Target, a phasin domain-containing protein from Variovorax (possibly a single domain of it): MTRTSVLLTPSELQTSMRPLRAAAKALRVGVATEVQWDQVRSSVQAAQVVEQRVMPLGVSEHLQSAQTALQAIAQRAMATGAWRAAEIYLQEIDHIMTAVDLHEWQLLQLSAAEAQRYVPKPPIQTLCQPTSDVGQLQGVLA

Starting design, a 70-residue minibinder: SRRARRRLLKSPRFRRPFQTLLRAYRSARRRLYRNGDGRNHDDDDTDDARRRLFRLFREKLEQLFRLFRR

The predicted pose of the binder on its target:
Amino acid sequence: MTRTSVLLTPSELQTSMRPLRAAAKALRVGVATEVQWDQVRSSVQAAQVVEQRVMPLGVSEHLQSAQTALQAIAQRAMATGAWRAAEIYLQEIDHIMTAVDLHEWQLLQLSAAEAQRYVPKPPIQTLCQPTSDVGQLQGVLA
Amino acid sequence: SRRARRRLLKSPRFRRPFQTLLRAYRSARRRLYRNGDGRNHDDDDTDDARRRLFRLFREKLEQLFRLFRR
């Protein structure tokens, strides 16, 4: 872990946060795909891991509230057996945006090595195949 | 100092002011989304305002770190 004390660069942070912010916005507006929903869910899960194992700030309840909101959204989106973008409530928006903002702040505090270890990366197939289109971009790995 | 900052982040002394700042930020952010025109309206001004509020939140946290270093 020799070069593990360096922080993420601003470019690395933006590369992680830009797709996450876009997915969260799609949820807020009510047009999110299942892929976008999963991007937010995965980042909130990573934020819980960071809260629990790296840097506890006492925000676990906020992160749990976001997970609960995301589950409720998915249940509504899958009500007909296939994903359809669902209505989202102001309370759910507040919980999700709180988790996303907290995760960005976590990334500002983490070393690059910690981010690599605890925050999910996109699959290698996605990186090797641009024709998988705009596949899943994980917020951490550019 | 980075170790000192990380130790402070874990400290109960830091948590309470942190939660207070977070609560204030969340309250301001909620007003942005409540006051938008029309349902499901996509508003770039709202996104810009949120970014400004988040930047202010981060700046206040940095001020808090400086106070605890003294």

The site on the target ran from a hydrophobic patch (Met55, Leu57, Leu102, Trp105), past Thr98 and the acidic Asp94 and Asp101, to the basic Lys25 and Arg28. Binder helix 2 lay along it, with helices 1 and 3 supplying further contacts. All structures and binding outcomes here came from computation, and none was measured.

Each round changed the parent sequence, the best design up to that point. Changed residues are always the binder's, and their contact partners are the target's.

## Round 1

Leu22 to Ala and Arg26 to His were made in helix 2. Leu22 had packed against His62 and Leu102, while Arg26 had formed a salt bridge with Asp94 and hydrogen bonds to His62 and Thr98. With these in place, the binder was predicted to bind far worse.

Ala22 hardly reached the target, and His26 kept the Thr98 bond but not the salt bridge. Lost bulk and lost charge may both have mattered.

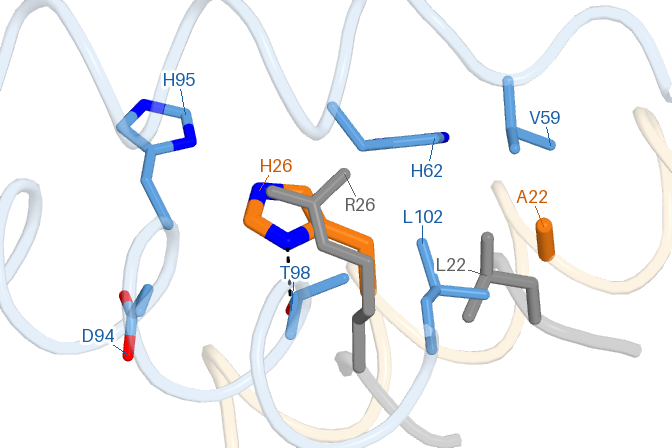
Leu22 to Ala and Arg26 to His near target His62, Asp94 and Thr98, with old side chains gray, new ones orange and target residues blue. Each close-up shows one of several predicted models, with close polar atoms joined by dashes; the text follows the consensus of the predictions, so the two can differ.

## Round 2

Helix 2 received Gln19 to His and Asp37 to Arg. Gln19 had hydrogen-bonded to the Gly58 backbone, and Asp37 had no stable partner. Predicted binding improved, and this design became the parent sequence.

His19 preserved the bond. Arg37 reached the Ile88 backbone and lay against Leu90, as did binder Arg34. The long arginine plausibly extended the interface, though neither change was tested alone.

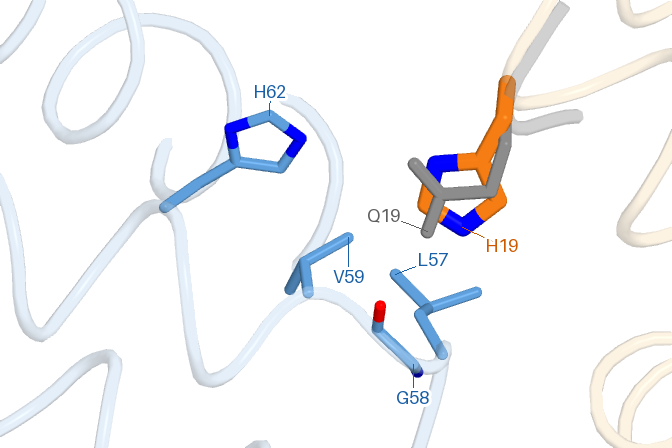
Gln19 to His beside target Leu57, Gly58, Val59 and His62.

## Round 3

Arg15 to Asn and Phe18 to Leu followed, also in helix 2. Arg15 had hydrogen-bonded to the backbone of Pro56 and Leu57, and Phe18 had rested on Val59 and Trp105. Modelled binding moved sharply downward.

Both replacements only grazed the target's loop around Gly58, suggesting that they were too short to anchor this end of the helix.

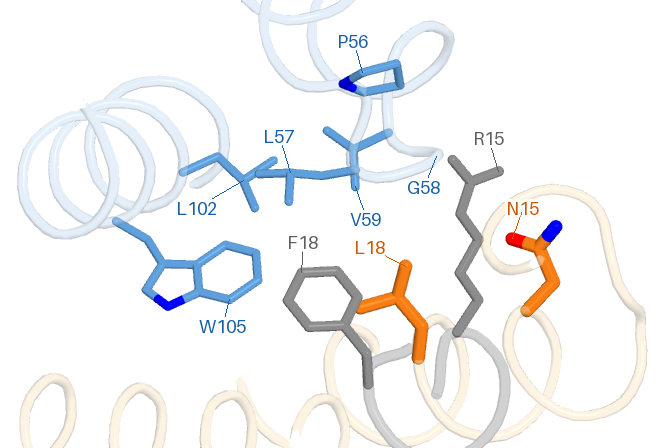
Arg15 to Asn and Phe18 to Leu near target Pro56, Leu57, Val59 and Trp105.

## Round 4

The changes were Arg2 to Asn in helix 1, and Arg15 to Met and Tyr33 to Asp in helix 2. Arg2 had touched Ser111, Arg15 had held the loop backbone, and Tyr33 had covered Arg28, Ile93 and Met97. This binder was expected to bind much more weakly than the parent sequence.

Met15 still met Leu57 but could not donate side-chain hydrogen bonds, and Asn2 and Asp33 made only glancing contact. Replacing a ring with a small acid beside hydrophobic residues was probably part of the cost.

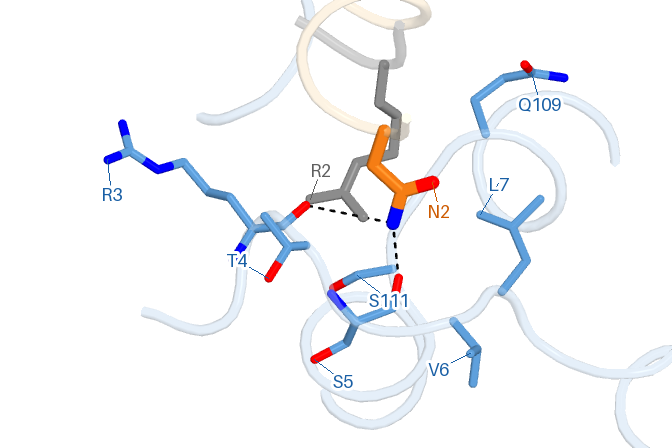
Arg2 to Asn near target Ser5, Leu7 and Ser111.

## Round 5

Arg5 to Glu in helix 1 joined Phe54 to Val and Leu61 to Gln in helix 3. Arg5 had hydrogen-bonded to Gln109, Phe54 had lain against Asp101 and Glu104, and Leu61 against Trp105. With this set, the model indicated far poorer binding.

Gln61 stayed on Trp105 and added a hydrogen bond, so the likelier causes were Glu5, which lost contact, and Val54, too small to cover the ring's former surface.

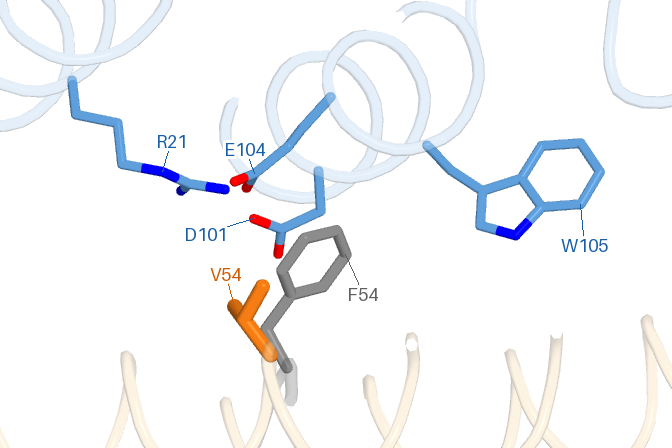
Phe54 to Val near target Arg21, Asp101, Glu104 and Trp105.

## Round 6

This round combined Leu22 to Tyr, Arg26 to Ser and Leu61 to Met. Leu22 had sat against His62 and Leu102, Arg26 had engaged His62, Asp94 and Thr98, and Leu61 had touched Trp105. Computed binding worsened greatly.

Tyr22 found the Thr98 backbone and Met61 remained on Trp105, but Ser26 fell short of its partners. As in round 1, the missing Asp94 salt bridge was a suspect, confounded by a change at position 22.

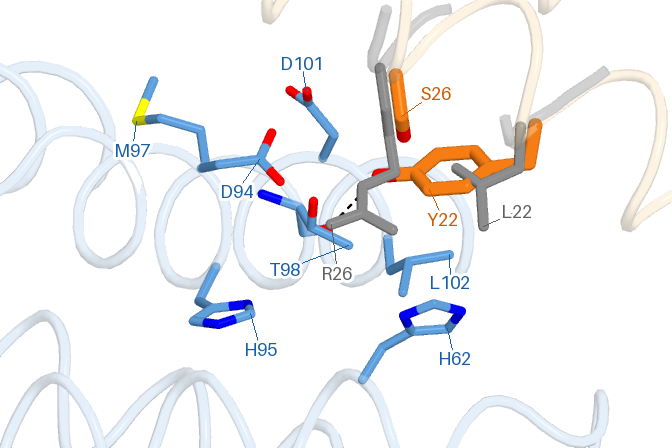
Leu22 to Tyr and Arg26 to Ser near target His62, Asp94, Thr98 and Leu102.

## Round 7

Arg26 to Ser was paired with Arg50 to Met in helix 3. The arginines had formed salt bridges with Asp94 and Asp101 respectively, with Arg50 also close to the like-charged Arg21. The predicted direction for binding was steeply downward.

Neither replacement made much contact. Any relief of repulsion from Arg21 was apparently outweighed by removing two positive charges from the acidic stretch.

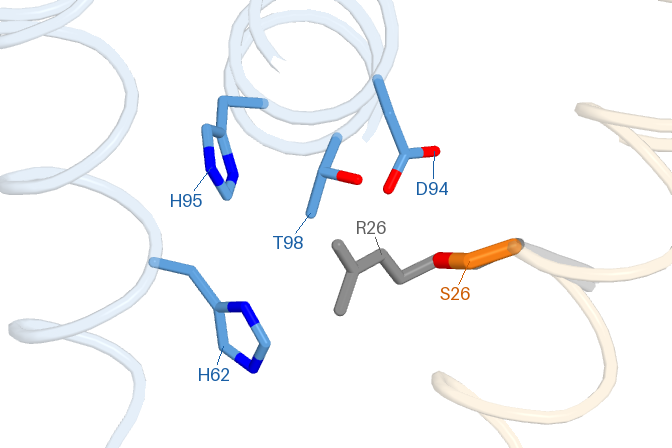
Arg26 to Ser near target His62, Asp94, His95 and Thr98.

## Round 8

Helix 2 took Leu22 to Phe, Arg29 to Phe and Tyr33 to Met. Leu22 had contacted His62 and Leu102, and Tyr33 had contacted Arg28, Ile93 and Met97. Arg29 had bridged Asp94 and Asp101 while hydrogen-bonding to Thr98 and the nearby backbone. In the model, this binder bound far more weakly than the parent sequence.

Phe22 retained its packing, but Phe29 touched only Met97 and Met33 only Arg28. A nonpolar ring cannot replace arginine's polar network, which probably accounted for some of the drop.

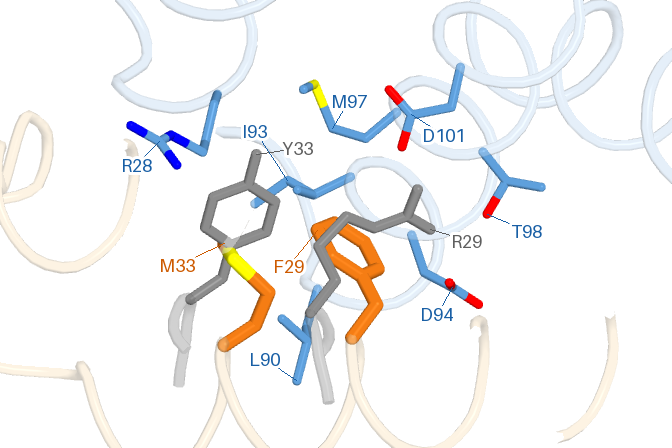
Arg29 to Phe and Tyr33 to Met near target Arg28, Asp94, Met97 and Asp101.

## Round 9

Arg2 to Tyr, Leu61 to Arg and Phe65 to Tyr came next. Arg2 had touched Ser111, and the two helix 3 residues had packed on Trp105. With these changes, much worse binding was predicted.

Tyr2 only brushed Glu114, Arg61 stayed against Trp105, and Tyr65 lost steady contact. Binder Arg50 also lost its Asp101 salt bridge. Added polarity may have disturbed the packing around the tryptophan.

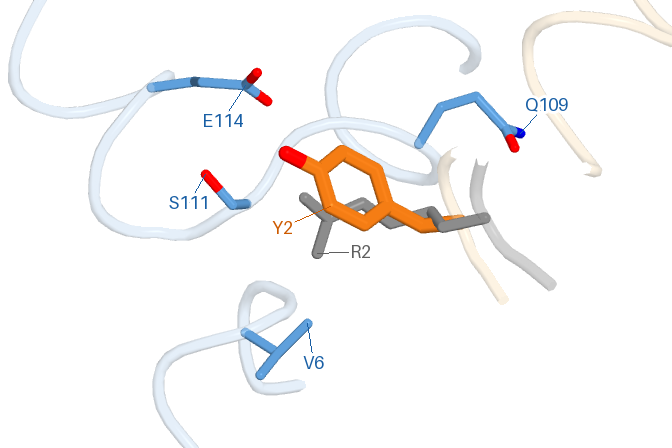
Arg2 to Tyr near target Val6, Gln109, Ser111 and Glu114.

## Round 10

Arg3 to Ala in helix 1 accompanied Asp43 to His and Leu61 to Thr in helix 3. Arg3 had no regular partner, Asp43 had grazed Lys25, and Leu61 had packed on Trp105. Modelled binding improved, making this the new parent sequence.

Ala3 remained out of contact. His43 hydrogen-bonded to Arg28 and met Val29, while Thr61 both packed against and hydrogen-bonded to Trp105. Binder Phe54 and Phe57 also settled onto that tryptophan, although the bonds from binder Arg5 and His19 disappeared. The gain could have come from either end of helix 3.

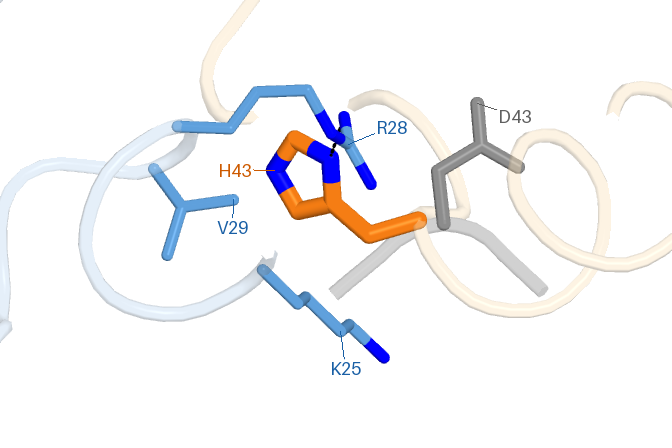
Asp43 to His near target Lys25, Arg28 and Val29.

## Round 11

The changes were Tyr33 to Gln, Arg34 to Trp and Phe54 to His. Tyr33 had covered Arg28, Ile93 and Met97, Arg34 had touched Leu90, and Phe54 had spanned Asp101, Glu104 and Trp105. Expected binding went down sharply.

Trp34 kept Leu90, but Gln33 made little contact, and His54 gained a bond to Arg21 while leaving Trp105. Binder His43 lost its partners too. The more polar replacements at 33 and 54 plausibly packed less well.

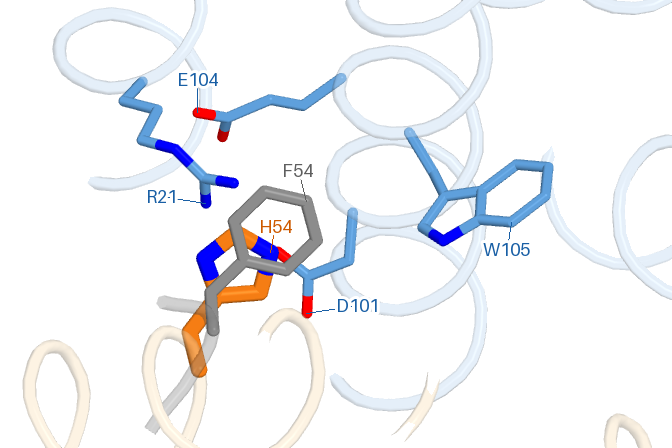
Phe54 to His near target Arg21, Asp101, Glu104 and Trp105.

## Round 12

Leu9 to Gln in helix 1 was tried with Thr46 to Val and Glu59 to Ala in helix 3. Leu9 had packed on Met55, Leu57 and Trp105, Thr46 had skimmed Arg28, and Glu59 had no lasting contact. This binder was predicted to bind about as strongly as the parent sequence, which was retained.

Gln9 kept the same neighbours, perhaps through the nonpolar stem of its side chain. The other two positions stayed peripheral.

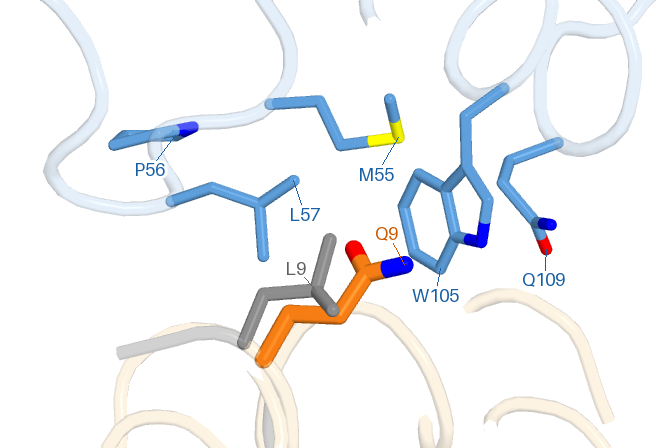
Leu9 to Gln near target Met55, Leu57 and Trp105.

## Round 13

Leu9 to Gln was combined with Arg29 to Gln. Leu9 had sat on the hydrophobic patch, and Arg29 had linked Asp94, Met97, Thr98 and Asp101. With this pair, the binder was computed to bind worse.

Gln9 slipped off Trp105, and Gln29 kept only a hydrogen bond to Thr98. Since Gln9 had been tolerated in round 12, the loss of Arg29's salt bridges and backbone bonds was the likelier cause.

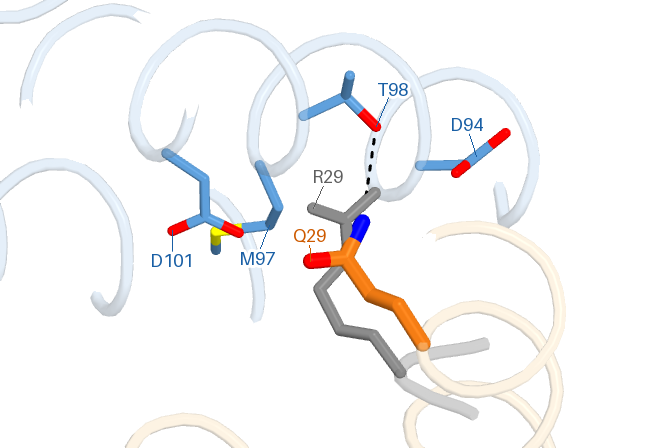
Arg29 to Gln near target Asp94, Met97, Thr98 and Asp101.

## Round 14

Arg2 to Ile joined Leu9 to Gln and Thr46 to Val. Arg2 had touched Leu7, Leu9 had met Met55, Leu57 and Trp105, and Thr46 had skimmed Arg28. Predicted binding roughly held, and the parent sequence stayed.

Ile2 lay against Ser5 and Ser111, and Val46 remained marginal. Gln9 again left Trp105, so that contact seemed dispensable.

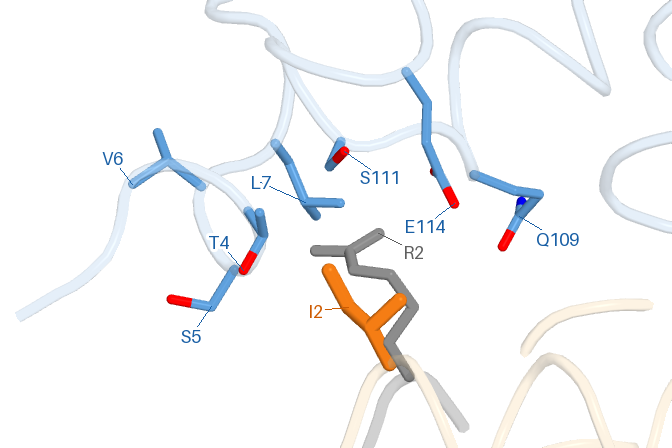
Arg2 to Ile near target Ser5, Leu7 and Ser111.

## Round 15

Arg2 to Ile and Leu9 to Gln were made on their own, replacing the residues that touched Leu7 and the hydrophobic patch respectively. Modelled binding moved neither clearly up nor down, leaving the parent sequence in place.

Ile2 packed on Leu7 and Ser111, and Gln9 kept the leucine's partners. Position 2 apparently did not need a positive charge.

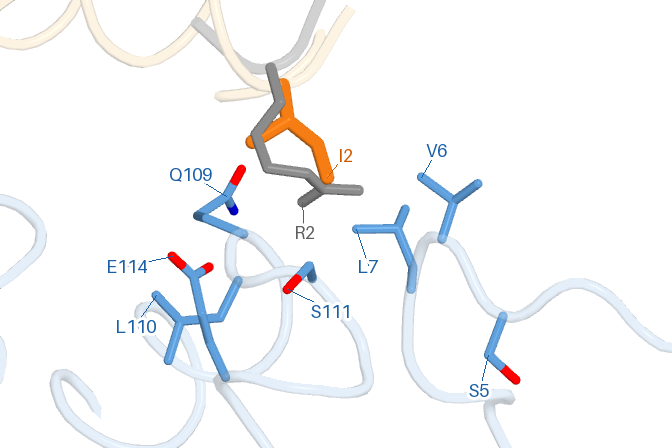
Arg2 to Ile beside target Leu7, Ser111 and Glu114.

## Round 16

This round brought Phe18 to Ile, Arg50 to Gln and Glu62 to Leu. Phe18 had packed on Leu57, Leu102 and Trp105, Arg50 had paired with Asp101, and Glu62 had no steady partner. This binder was expected to bind more weakly than the parent sequence.

Ile18 reached only Trp105, and binder Phe14 lost Leu57 and Trp105. Gln50 reduced the salt bridge to a hydrogen bond, while Leu62 stayed out of contact. Thinner packing and weaker charge pairing could both have contributed.

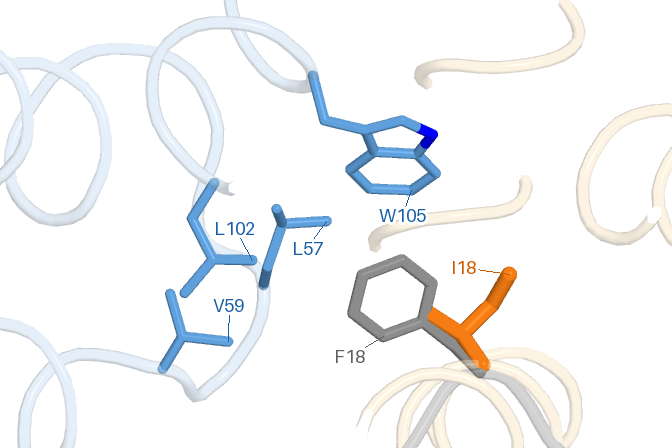
Phe18 to Ile near target Leu57, Val59, Leu102 and Trp105.

## Round 17

Helix 2 received Arg15 to Ser, Phe18 to Val and Arg29 to Val. These residues had held the Leu57 backbone, the hydrophobic patch and the acidic stretch respectively. With all three shortened, predicted binding was far worse.

Ser15 and Val29 had no stable contacts, Val18 touched only Trp105, and binder Phe14 again came away. The helix had probably lost several anchors at once.

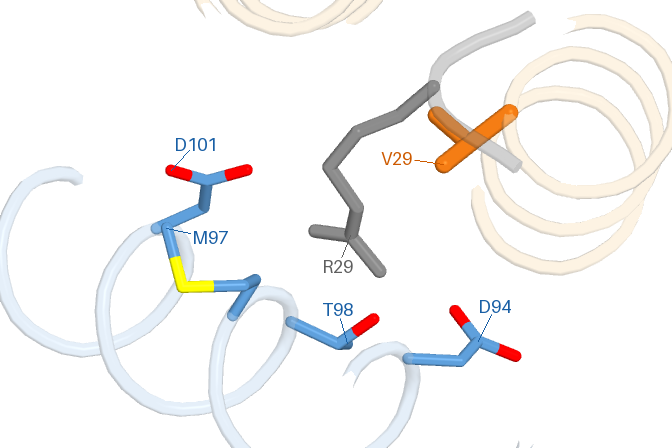
Arg29 to Val near target Asp94, Met97, Thr98 and Asp101.

## Round 18

The changes were Arg29 to Phe, Tyr33 to Asn and Thr61 to Asn. Arg29 had bridged Asp94 and Asp101, Tyr33 had covered Arg28, Ile93 and Met97, and Thr61 had hydrogen-bonded to Trp105. Computed binding worsened greatly.

Phe29 kept only Met97, Asn33 scarcely reached the target, and Asn61 touched Trp105 without the bond. As in round 8, weakening positions 29 and 33 together was a likely reason.

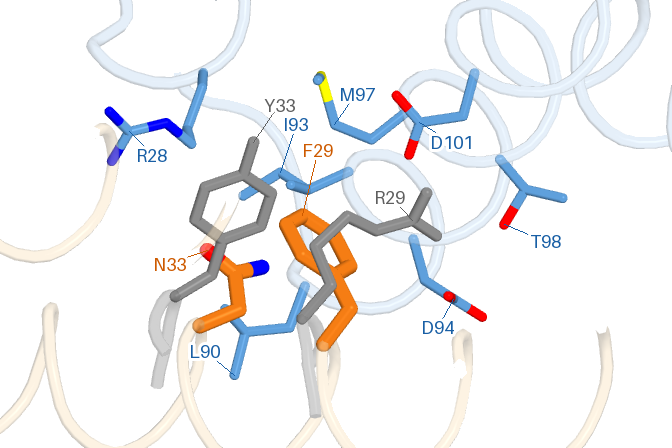
Arg29 to Phe and Tyr33 to Asn near target Arg28, Ile93, Asp94 and Asp101.

## Round 19

Arg2 to Ile was paired with Thr46 to Val. Arg2 had touched Leu7, and Thr46 had skimmed Arg28. Predicted binding showed no clear shift, and the parent sequence was kept.

Both replacements reproduced the old contacts, consistent with undemanding positions at the rim of the interface.

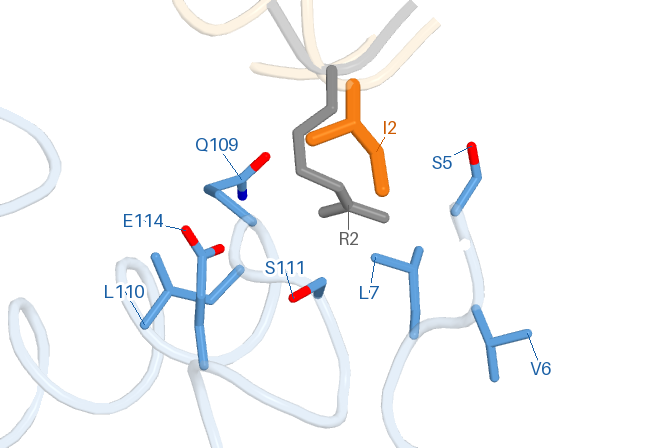
Arg2 to Ile near target Val6, Leu7 and Ser111.

## The resulting design

The best design came from round 10: SRAARRRLLKSPRFRRPFHTLLRAYRSARRRLYRNGRGRNHDHDDTDDARRRLFRLFREKTEQLFRLFRR

It carried Arg3 to Ala, Gln19 to His, Asp37 to Arg, Asp43 to His and Leu61 to Thr. It was predicted to bind better than the starting design, with a confidently modelled interface.

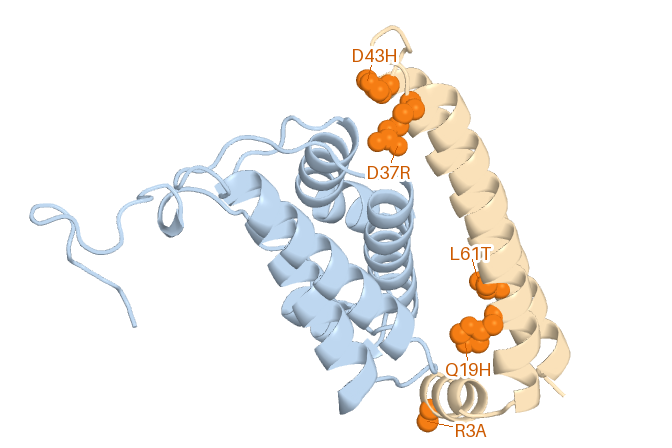
The final complex, with the target pale blue, the binder pale orange and side chains that differ from the start as orange spheres.

## What the target wants

Because changes came in groups, preferences at single positions remained inferences. The predictions favored long, positively charged binder side chains at 26, 29 and 50, facing target Asp94 and Asp101, with the clearest evidence for Arg29. They also favored binder Arg15 reaching the target's Leu57 backbone.

For packing, they favored binder Phe18 and Leu22 near target Leu102, Tyr33 over target Arg28, Ile93 and Met97, and Phe54 and Phe65 around target Trp105. Binder Arg37, His43 and Thr61 added hydrogen bonds in the designs predicted to improve, while positions 2, 9, 46 and 59 tolerated some substitution. The predictions argued against neutralizing the central arginines, and against making the interface's aromatic residues smaller or more polar.